# A minibinder against a Streptomyces DUF2267 domain-containing protein

The binder covered a surface of helices and loops on a Streptomyces DUF2267 domain-containing protein, where tryptophans and leucines lay among charged side chains. All structures and binding outcomes here were computed, with nothing measured in a lab.

Target: MITDVRAPLEHQQPYGTAYEQMLEKVRYEGAYPTREKADEAVRLVLSGLGRALTGDERVDLAARLPLEAARVLTAQIPDPQPLTGWAFVKDLAARTGASLATTRWDTGSVFSAVAAWAGPDLITRILHQLPTGYALLFGRAELTPAA

Starting binder: GLREVVESLREALARVESAEEAGEVLVRYNKRLRRAFIRSTAPDAERLFAEGYDLEEEALERWASQ

The predicted pose of the binder on its target:
Amino acid sequence: MITDVRAPLEHQQPYGTAYEQMLEKVRYEGAYPTREKADEAVRLVLSGLGRALTGDERVDLAARLPLEAARVLTAQIPDPQPLTGWAFVKDLAARTGASLATTRWDTGSVFSAVAAWAGPDLITRILHQLPTGYALLFGRAELTPAA
Amino acid sequence: GLREVVESLREALARVESAEEAGEVLVRYNKRLRRAFIRSTAPDAERLFAEGYDLEEEALERWASQ
């Protein structure tokens, strides 16, 4: 919903459900004009992550995320061959018709919020599971995870 | 500005000698590029930001594929 004078809470304070708090963090990180735009980015990027992540790390991430984000993640069927991080961005761009730059921006913004909810140790485990290229998307400098 | 940040990234990437250095540069410059893009009033700001992404992808191909 575009901003409505009857919308109850448009403060910088983290009020509302955990998902609404996550959307506000994404809105700030990505400089989105509305929560609706942040919501679109979250759903796109978490759908992609849900097609890549499996096993215990998927379960643990779903348990740490706000419920609506966890539902988006877990609604996906993991691919047998998960994409590399750079292919991940290209795939999302192809699905929406958006530019690679816009899609890279959205991915970084959402993954910053995901890392905040997941905590650094779970992100390390996730990066160990996933193919190369995701570290930079999560803001980590190690471009290749330990084999 | 955004143009200067993109050129600075290009120069920094030309000097890296390891995947570790490349990763540190890319993380640092991603934050700088995002801030510069938000502040930019240039009519070609999206193209300049996309150029920064192209540099990121080139560096990943060089250093993360090894």
């Amino acid at each position: 919903m575009i901003t409505d004078v009857r919308a109850p809470l448009e403060h910088q304070q983290p009020y509302g459900t955990a998902y609404e708090q996550m959307l506000e963090k994404v809105r700030y990180e990505g400089a989105y004009p509305t929560r609706e735009k942040a919501d679109e980015a979250v759903r796109l990027v978490l759908s992609g992550l849900g097609r890549a992540l499996t096993g215990d790390e998927r379960v643990d991430l779903a348990a740490r995320l706000p419920l609506e984000a966890a539902r988006v993640l877990t609604a996906q069927i993991p691919d047998p061959q998960p994409l590399t991080g750079w292919a991940f961005v290209k795939d999302l761009a192809a699905r929406t018709g958006a530019s690679l730059a816009t899609t890279r921006w959205d991915t970084g913004s959402v993954f910053s919020a995901v890392a905040a909810w997941a905590g650094p140790d779970l992100i390390t485990r996730i990066l160990h599971q996933l193919p190369t290229g995701y570290a930079l998307l999560f803001g980590r400098a190690e471009l290749t995870p330990a084999a | 500005g955004l143009r200067e940040v993109v050129e600075s990234l290009r120069e920094a990437l030309a000097r890296v000698e390891s995947a570790e250095e490349a990763g540190e540069v890319l993380v640092r410059y991603n934050k700088r590029l995002r801030r510069a893009f938000i502040r930019s009033t240039a009519p070609d700001a999206e193209r300049l930001f996309a150029e920064g992404y192209d540099l990121e992808e080139e560096a990943l191909e060089r250093w993360a594929s090894q």

The binder met this surface with helices 2 and 3. Each variant carried changes to the parent, meaning the best binder up to that point.

## 1. Leu60 to Ile, Trp63 to Val

These changes sent predicted binding downward. In the parent's helix 3, Leu60 rested against target Trp86, Leu136 and Leu143, while Trp63 grazed target Leu143 and Thr144. The variant could not be placed reliably; its two beta-branched residues may have suited the helix poorly.

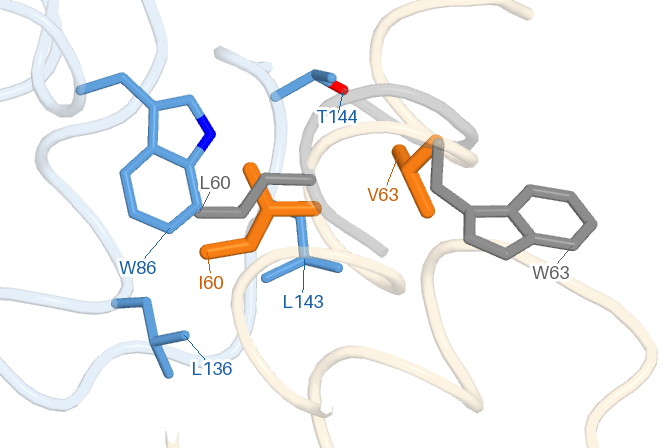
Leu60 to Ile and Trp63 to Val (old side chains gray, new orange), with target Trp86, Leu136, Leu143 and Thr144 (blue). In every panel, a dashed line is a polar contact in that particular model; only those that persist from model to model count as bonds in the text.

## 2. Glu24 to Arg, Phe37 to Tyr

Computationally, this variant bound less favorably than the parent, and its pose was uncertain. In helix 2, Glu24 had brushed target Ala141 and Phe37 had lain against target Trp105. Either the charge reversal or the added hydroxyl could have been responsible.

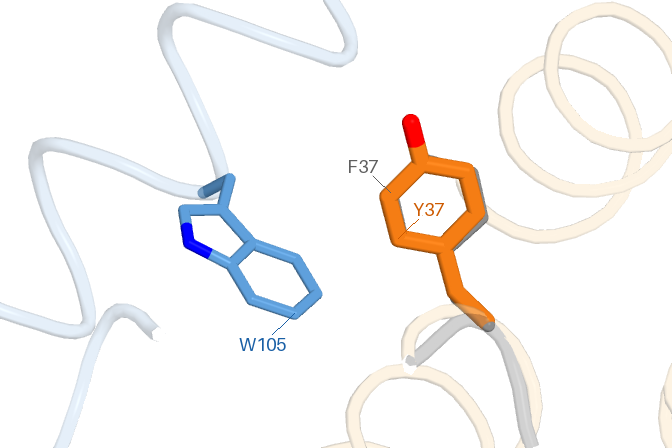
Phe37 to Tyr, overlaid on the parent's pose, with target Trp105.

## 3. Ala22 to Val, Glu56 to Lys

Modelled binding deteriorated sharply, leaving no dependable pose. Binder Ala22 had only grazed target Leu143, but Glu56 in helix 3 had formed a salt bridge with target Arg104 and touched Leu136. Lysine probably replaced that attraction with repulsion.

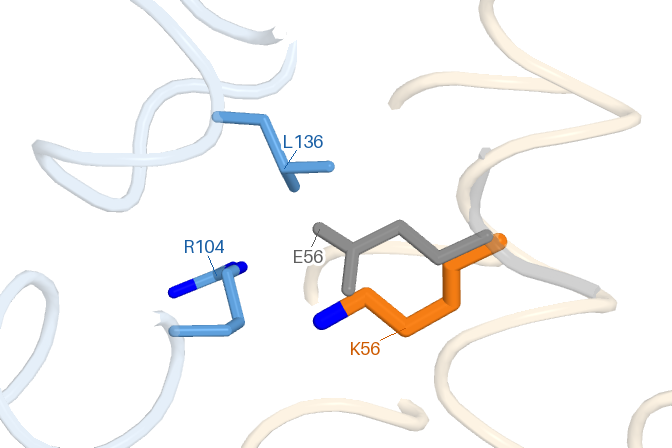
Glu56 to Lys, overlaid on the parent's pose, with target Arg104 and Leu136.

## 4. Ser65 to Ile

This variant was predicted to bind less strongly than the parent. Ser65, in the binder's tail, had no lasting target contact, and the variant's pose was uncertain, so contacts did not explain the loss.

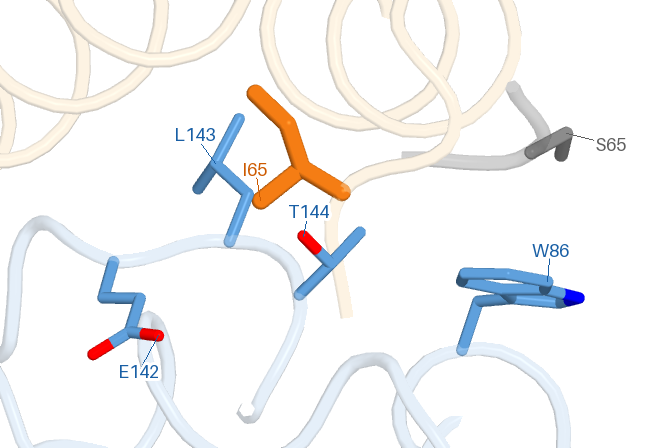
Ser65 to Ile, overlaid on the parent's pose, with target Trp86, Glu142, Leu143 and Thr144.

## 5. Ile38 to Met, Tyr53 to Asn

Computed affinity turned out lower, with no reliable placement. Ile38 in helix 2 had contacted target Ala31 and Trp105, and Tyr53 in helix 3 had covered target Leu100 and Arg104. Small, polar asparagine plausibly could not replace the ring, though methionine may have contributed.

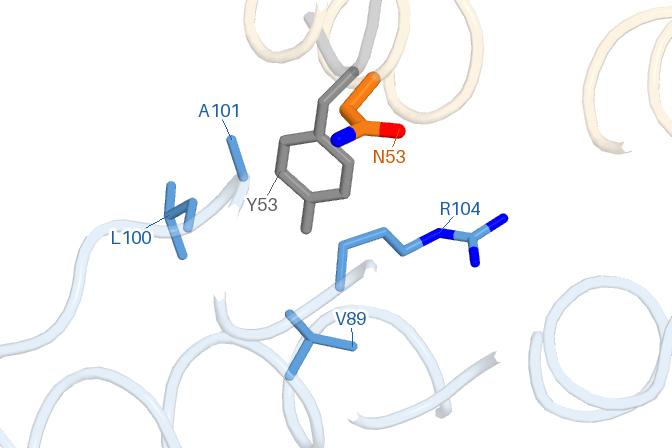
Tyr53 to Asn, with target Val89, Leu100, Ala101 and Arg104.

## 6. Glu46 to Met, Glu57 to Arg

This variant far outperformed the parent in predicted binding and replaced it. In helix 3, Met46 lightly touched target Ala101 and Thr102, where glutamate had made no steady contact. Binder position 57 exchanged a salt bridge with target Lys90 for packing against target Trp86. Arginine can lie favorably on aromatic rings, but neither change was tested alone.

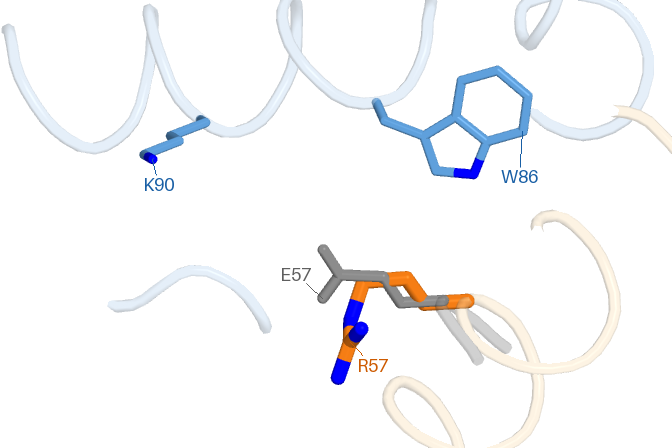
Glu57 to Arg, with target Trp86 and Lys90.

## 7. Arg34 to Phe, Ile38 to Met

Predicted binding moved steeply downward, and the pose became uncertain. Arg34 in helix 2 had lain on target Trp105 and hydrogen-bonded to target Ser109 and the backbone of Glu29 and Trp105. Phenylalanine's side chain cannot make those bonds. Replacing binder Ile38 may also have disturbed packing on target Ala31 and Trp105.

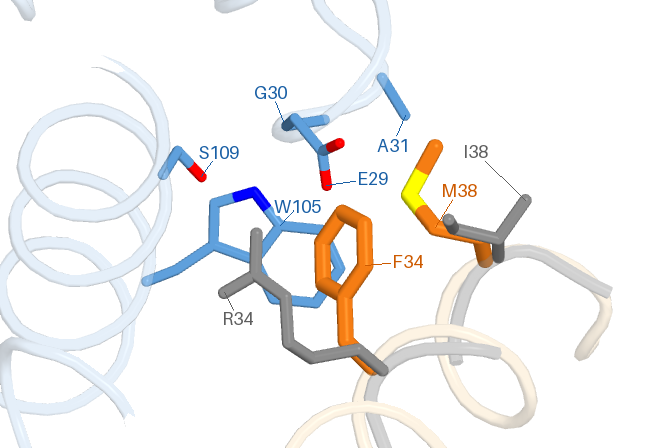
Arg34 to Phe and Ile38 to Met, overlaid on the parent's pose, with target Glu29, Ala31, Trp105 and Ser109.

## 8. Leu9 to Met, Ala19 to Val

Computationally, this variant bound more favorably and became the parent. Position 19 in helix 2 went from grazing target Ala141 and Leu143 to sitting against Leu143, while position 9 in helix 1 stayed off the interface. The fuller hydrophobic contact may have helped, despite a lost backbone hydrogen bond between binder Ala64 and target Thr132, but the changes were not separated.

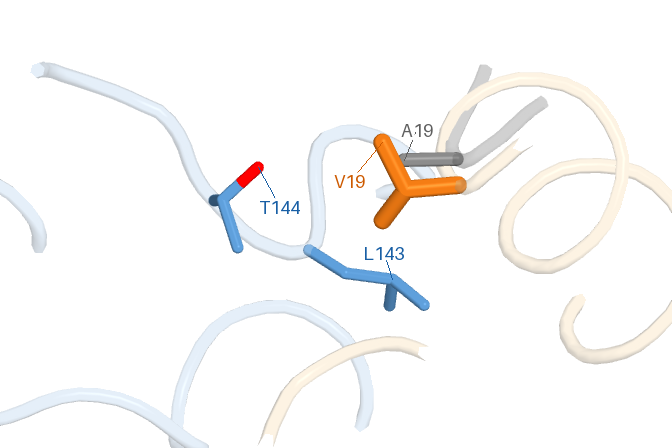
Ala19 to Val, with target Leu143 and Thr144.

## 9. Arg34 to Val, Ile38 to Trp

Modelled binding deteriorated greatly. Binder Val34 still touched target Trp105 but lost arginine's hydrogen bonds. Binder Trp38 kept isoleucine's partners, reached target Tyr28 and Glu29, and hydrogen-bonded to the Glu29 backbone. These additions apparently could not offset the loss, or the bulk carried its own cost.

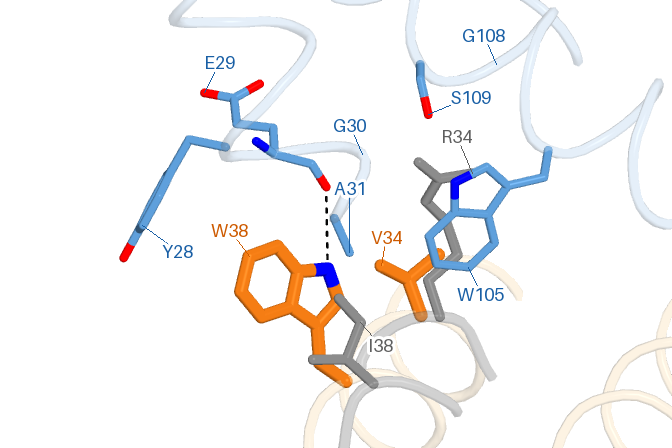
Arg34 to Val and Ile38 to Trp, with target Tyr28, Glu29, Ala31, Trp105 and Ser109.

## 10. Glu56 to Asp

This variant was predicted to bind far less strongly and had no trustworthy pose. Aspartate kept the charge but was one carbon shorter, suggesting that the binder needed glutamate's reach to engage target Arg104 and Leu136.

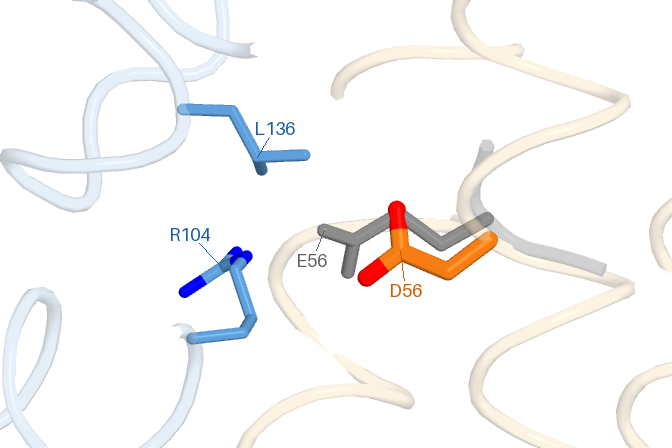
Glu56 to Asp, with target Arg104 and Leu136.

## 11. Ala50 to Leu, Tyr53 to Leu

Computed affinity came out much lower. In helix 3, Leu50 made fuller contact with target Ala101. Binder Leu53 touched target Ala101 and Arg104 but lost tyrosine's contacts with Trp86 and Leu100. As with asparagine, the missing ring was a plausible cause.

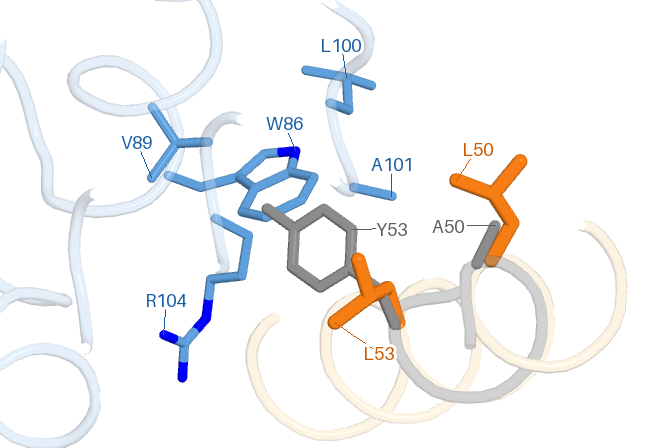
Ala50 to Leu and Tyr53 to Leu, with target Trp86, Leu100, Ala101 and Arg104.

## 12. Leu26 to Phe, Leu60 to Met

This variant fell far short of the parent in predicted binding, and its placement was unresolved. Both binder leucines had met target Leu136, with Leu60 also reaching target Leu143. The replacements were hydrophobic too, so shape probably mattered here.

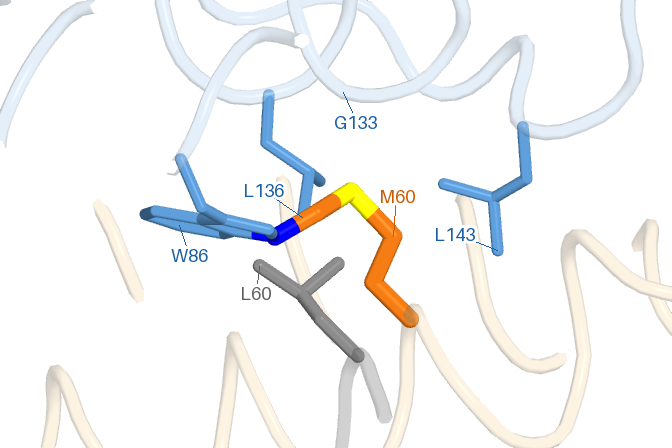
Leu60 to Met, with target Trp86, Gly133, Leu136 and Leu143.

## 13. Val19 to Thr, Gly23 to Met

These helix 2 changes drove predicted binding sharply downward. Met23 pressed on target Leu143, which glycine had only skimmed, while the more polar Thr19 scarcely reached it. Binder Leu60 shifted from target Leu143 to Trp86, and binder Arg57 lost its Trp86 contact. Methionine may have crowded the interface.

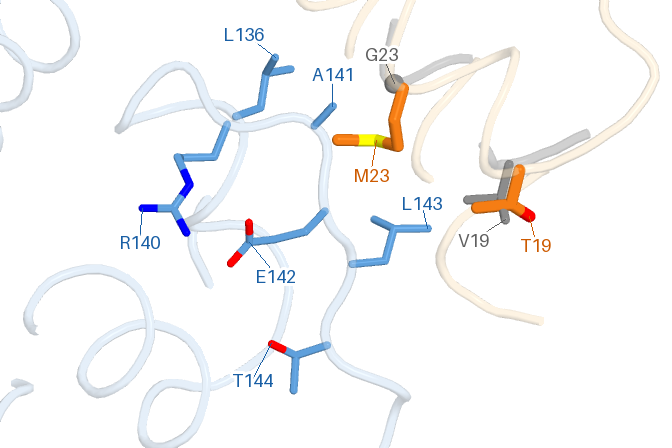
Val19 to Thr and Gly23 to Met, with target Leu136, Ala141 and Leu143.

## 14. Arg34 to Gln, Arg57 to Ile

Computationally, this variant bound much less favorably than the parent. Binder Gln34 stayed against target Trp105, and binder Ile57 against target Trp86, but position 34 lost its hydrogen bonds. This fitted the other Arg34 replacements, although each came with a second change.

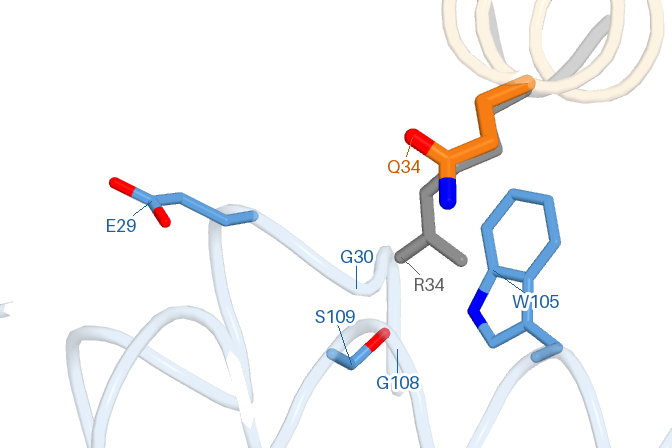
Arg34 to Gln, with target Glu29, Trp105 and Ser109.

## 15. Phe49 to Trp

Modelled binding improved, and this variant became the parent. In helix 3, tryptophan kept phenylalanine's packing against target Ala101 and Trp105 and added a hydrogen bond to the Ala101 backbone. Its ring NH, a donor that phenylalanine lacks, likely explained the gain.

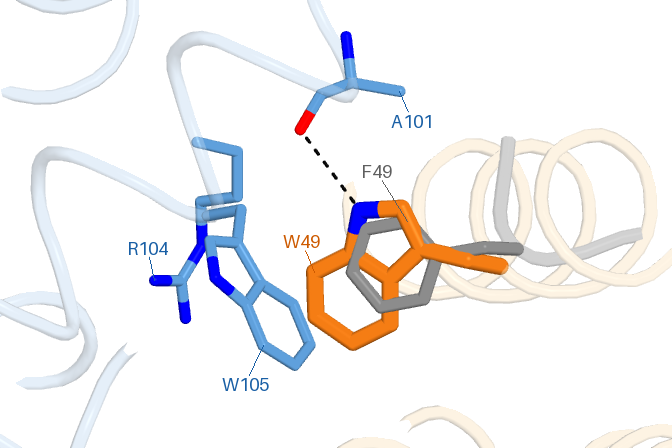
Phe49 to Trp, with target Ala101, Arg104 and Trp105.

## 16. Asn30 to Gly

This variant was expected to bind less strongly than the parent. Asn30 in helix 2 had brushed target Arg104, whereas glycine made no lasting contact. Losing that touch, or loosening the helix, may have been the cause.

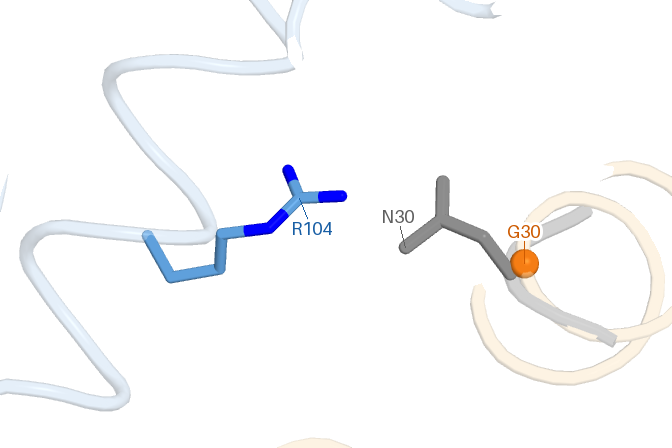
Asn30 to Gly, with target Arg104.

## 17. Val19 to Ala, Asn30 to Asp

Computed affinity turned out far lower. Binder Asp30 gained a salt bridge with target Arg104, but Ala19 only grazed target Leu143, and binder Leu60 lost target Leu136. The lost packing may have outweighed the new charge pair.

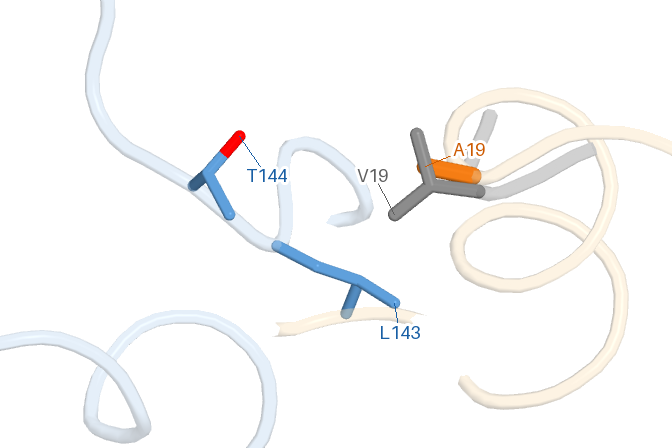
Val19 to Ala, with target Leu143 and Thr144.

## 18. Ala22 to Lys, Gln66 to Asn

This variant underperformed the parent in predicted binding. Position 22 in helix 2 still skimmed target Leu143, and the binder's last residue still had no steady partner, so the contacts offered no explanation.

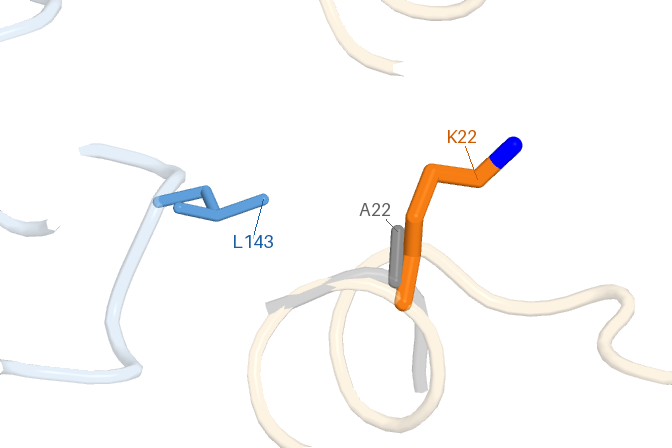
Ala22 to Lys, with target Leu143.

## The best design

Variant 15 was the best overall, with predicted binding far above the starting binder's. It carried Leu9 to Met, Ala19 to Val, Glu46 to Met, Phe49 to Trp and Glu57 to Arg.

Final binder: GLREVVESMREALARVESVEEAGEVLVRYNKRLRRAFIRSTAPDAMRLWAEGYDLEREALERWASQ

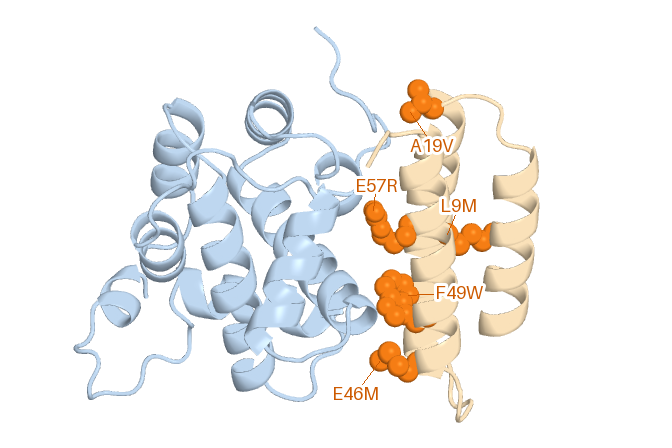
The final complex, with the target pale blue, the binder pale orange and side chains that differ from the start as orange spheres.

## What this target wanted from a binder

Around target Trp105, the predictions favored a binder with arginine at 34 for both packing and hydrogen bonds, hydrophobic Phe37 and Ile38 beside it, and tryptophan at 49 to bond with the target's Ala101 backbone. At target Arg104 and Trp86, they favored the binder's long, acidic Glu56, its broad Tyr53 ring and Arg57, which arrived together with Met46. Target Leu136 and Leu143 were best covered by binder Val19, Leu26 and Leu60. Binder Val27 lay along the target loop from Gly139 to Ala141 but was never varied.

The predictions disfavored shortening or reversing the charge of binder Glu56, removing Arg34's hydrogen bonds or Tyr53's ring, reshaping the interface leucines, adding bulk at 23 and placing glycine at 30. Among these preferences, only those at 30, 49 and 56 rested on single changes; the others were inferred from pairs.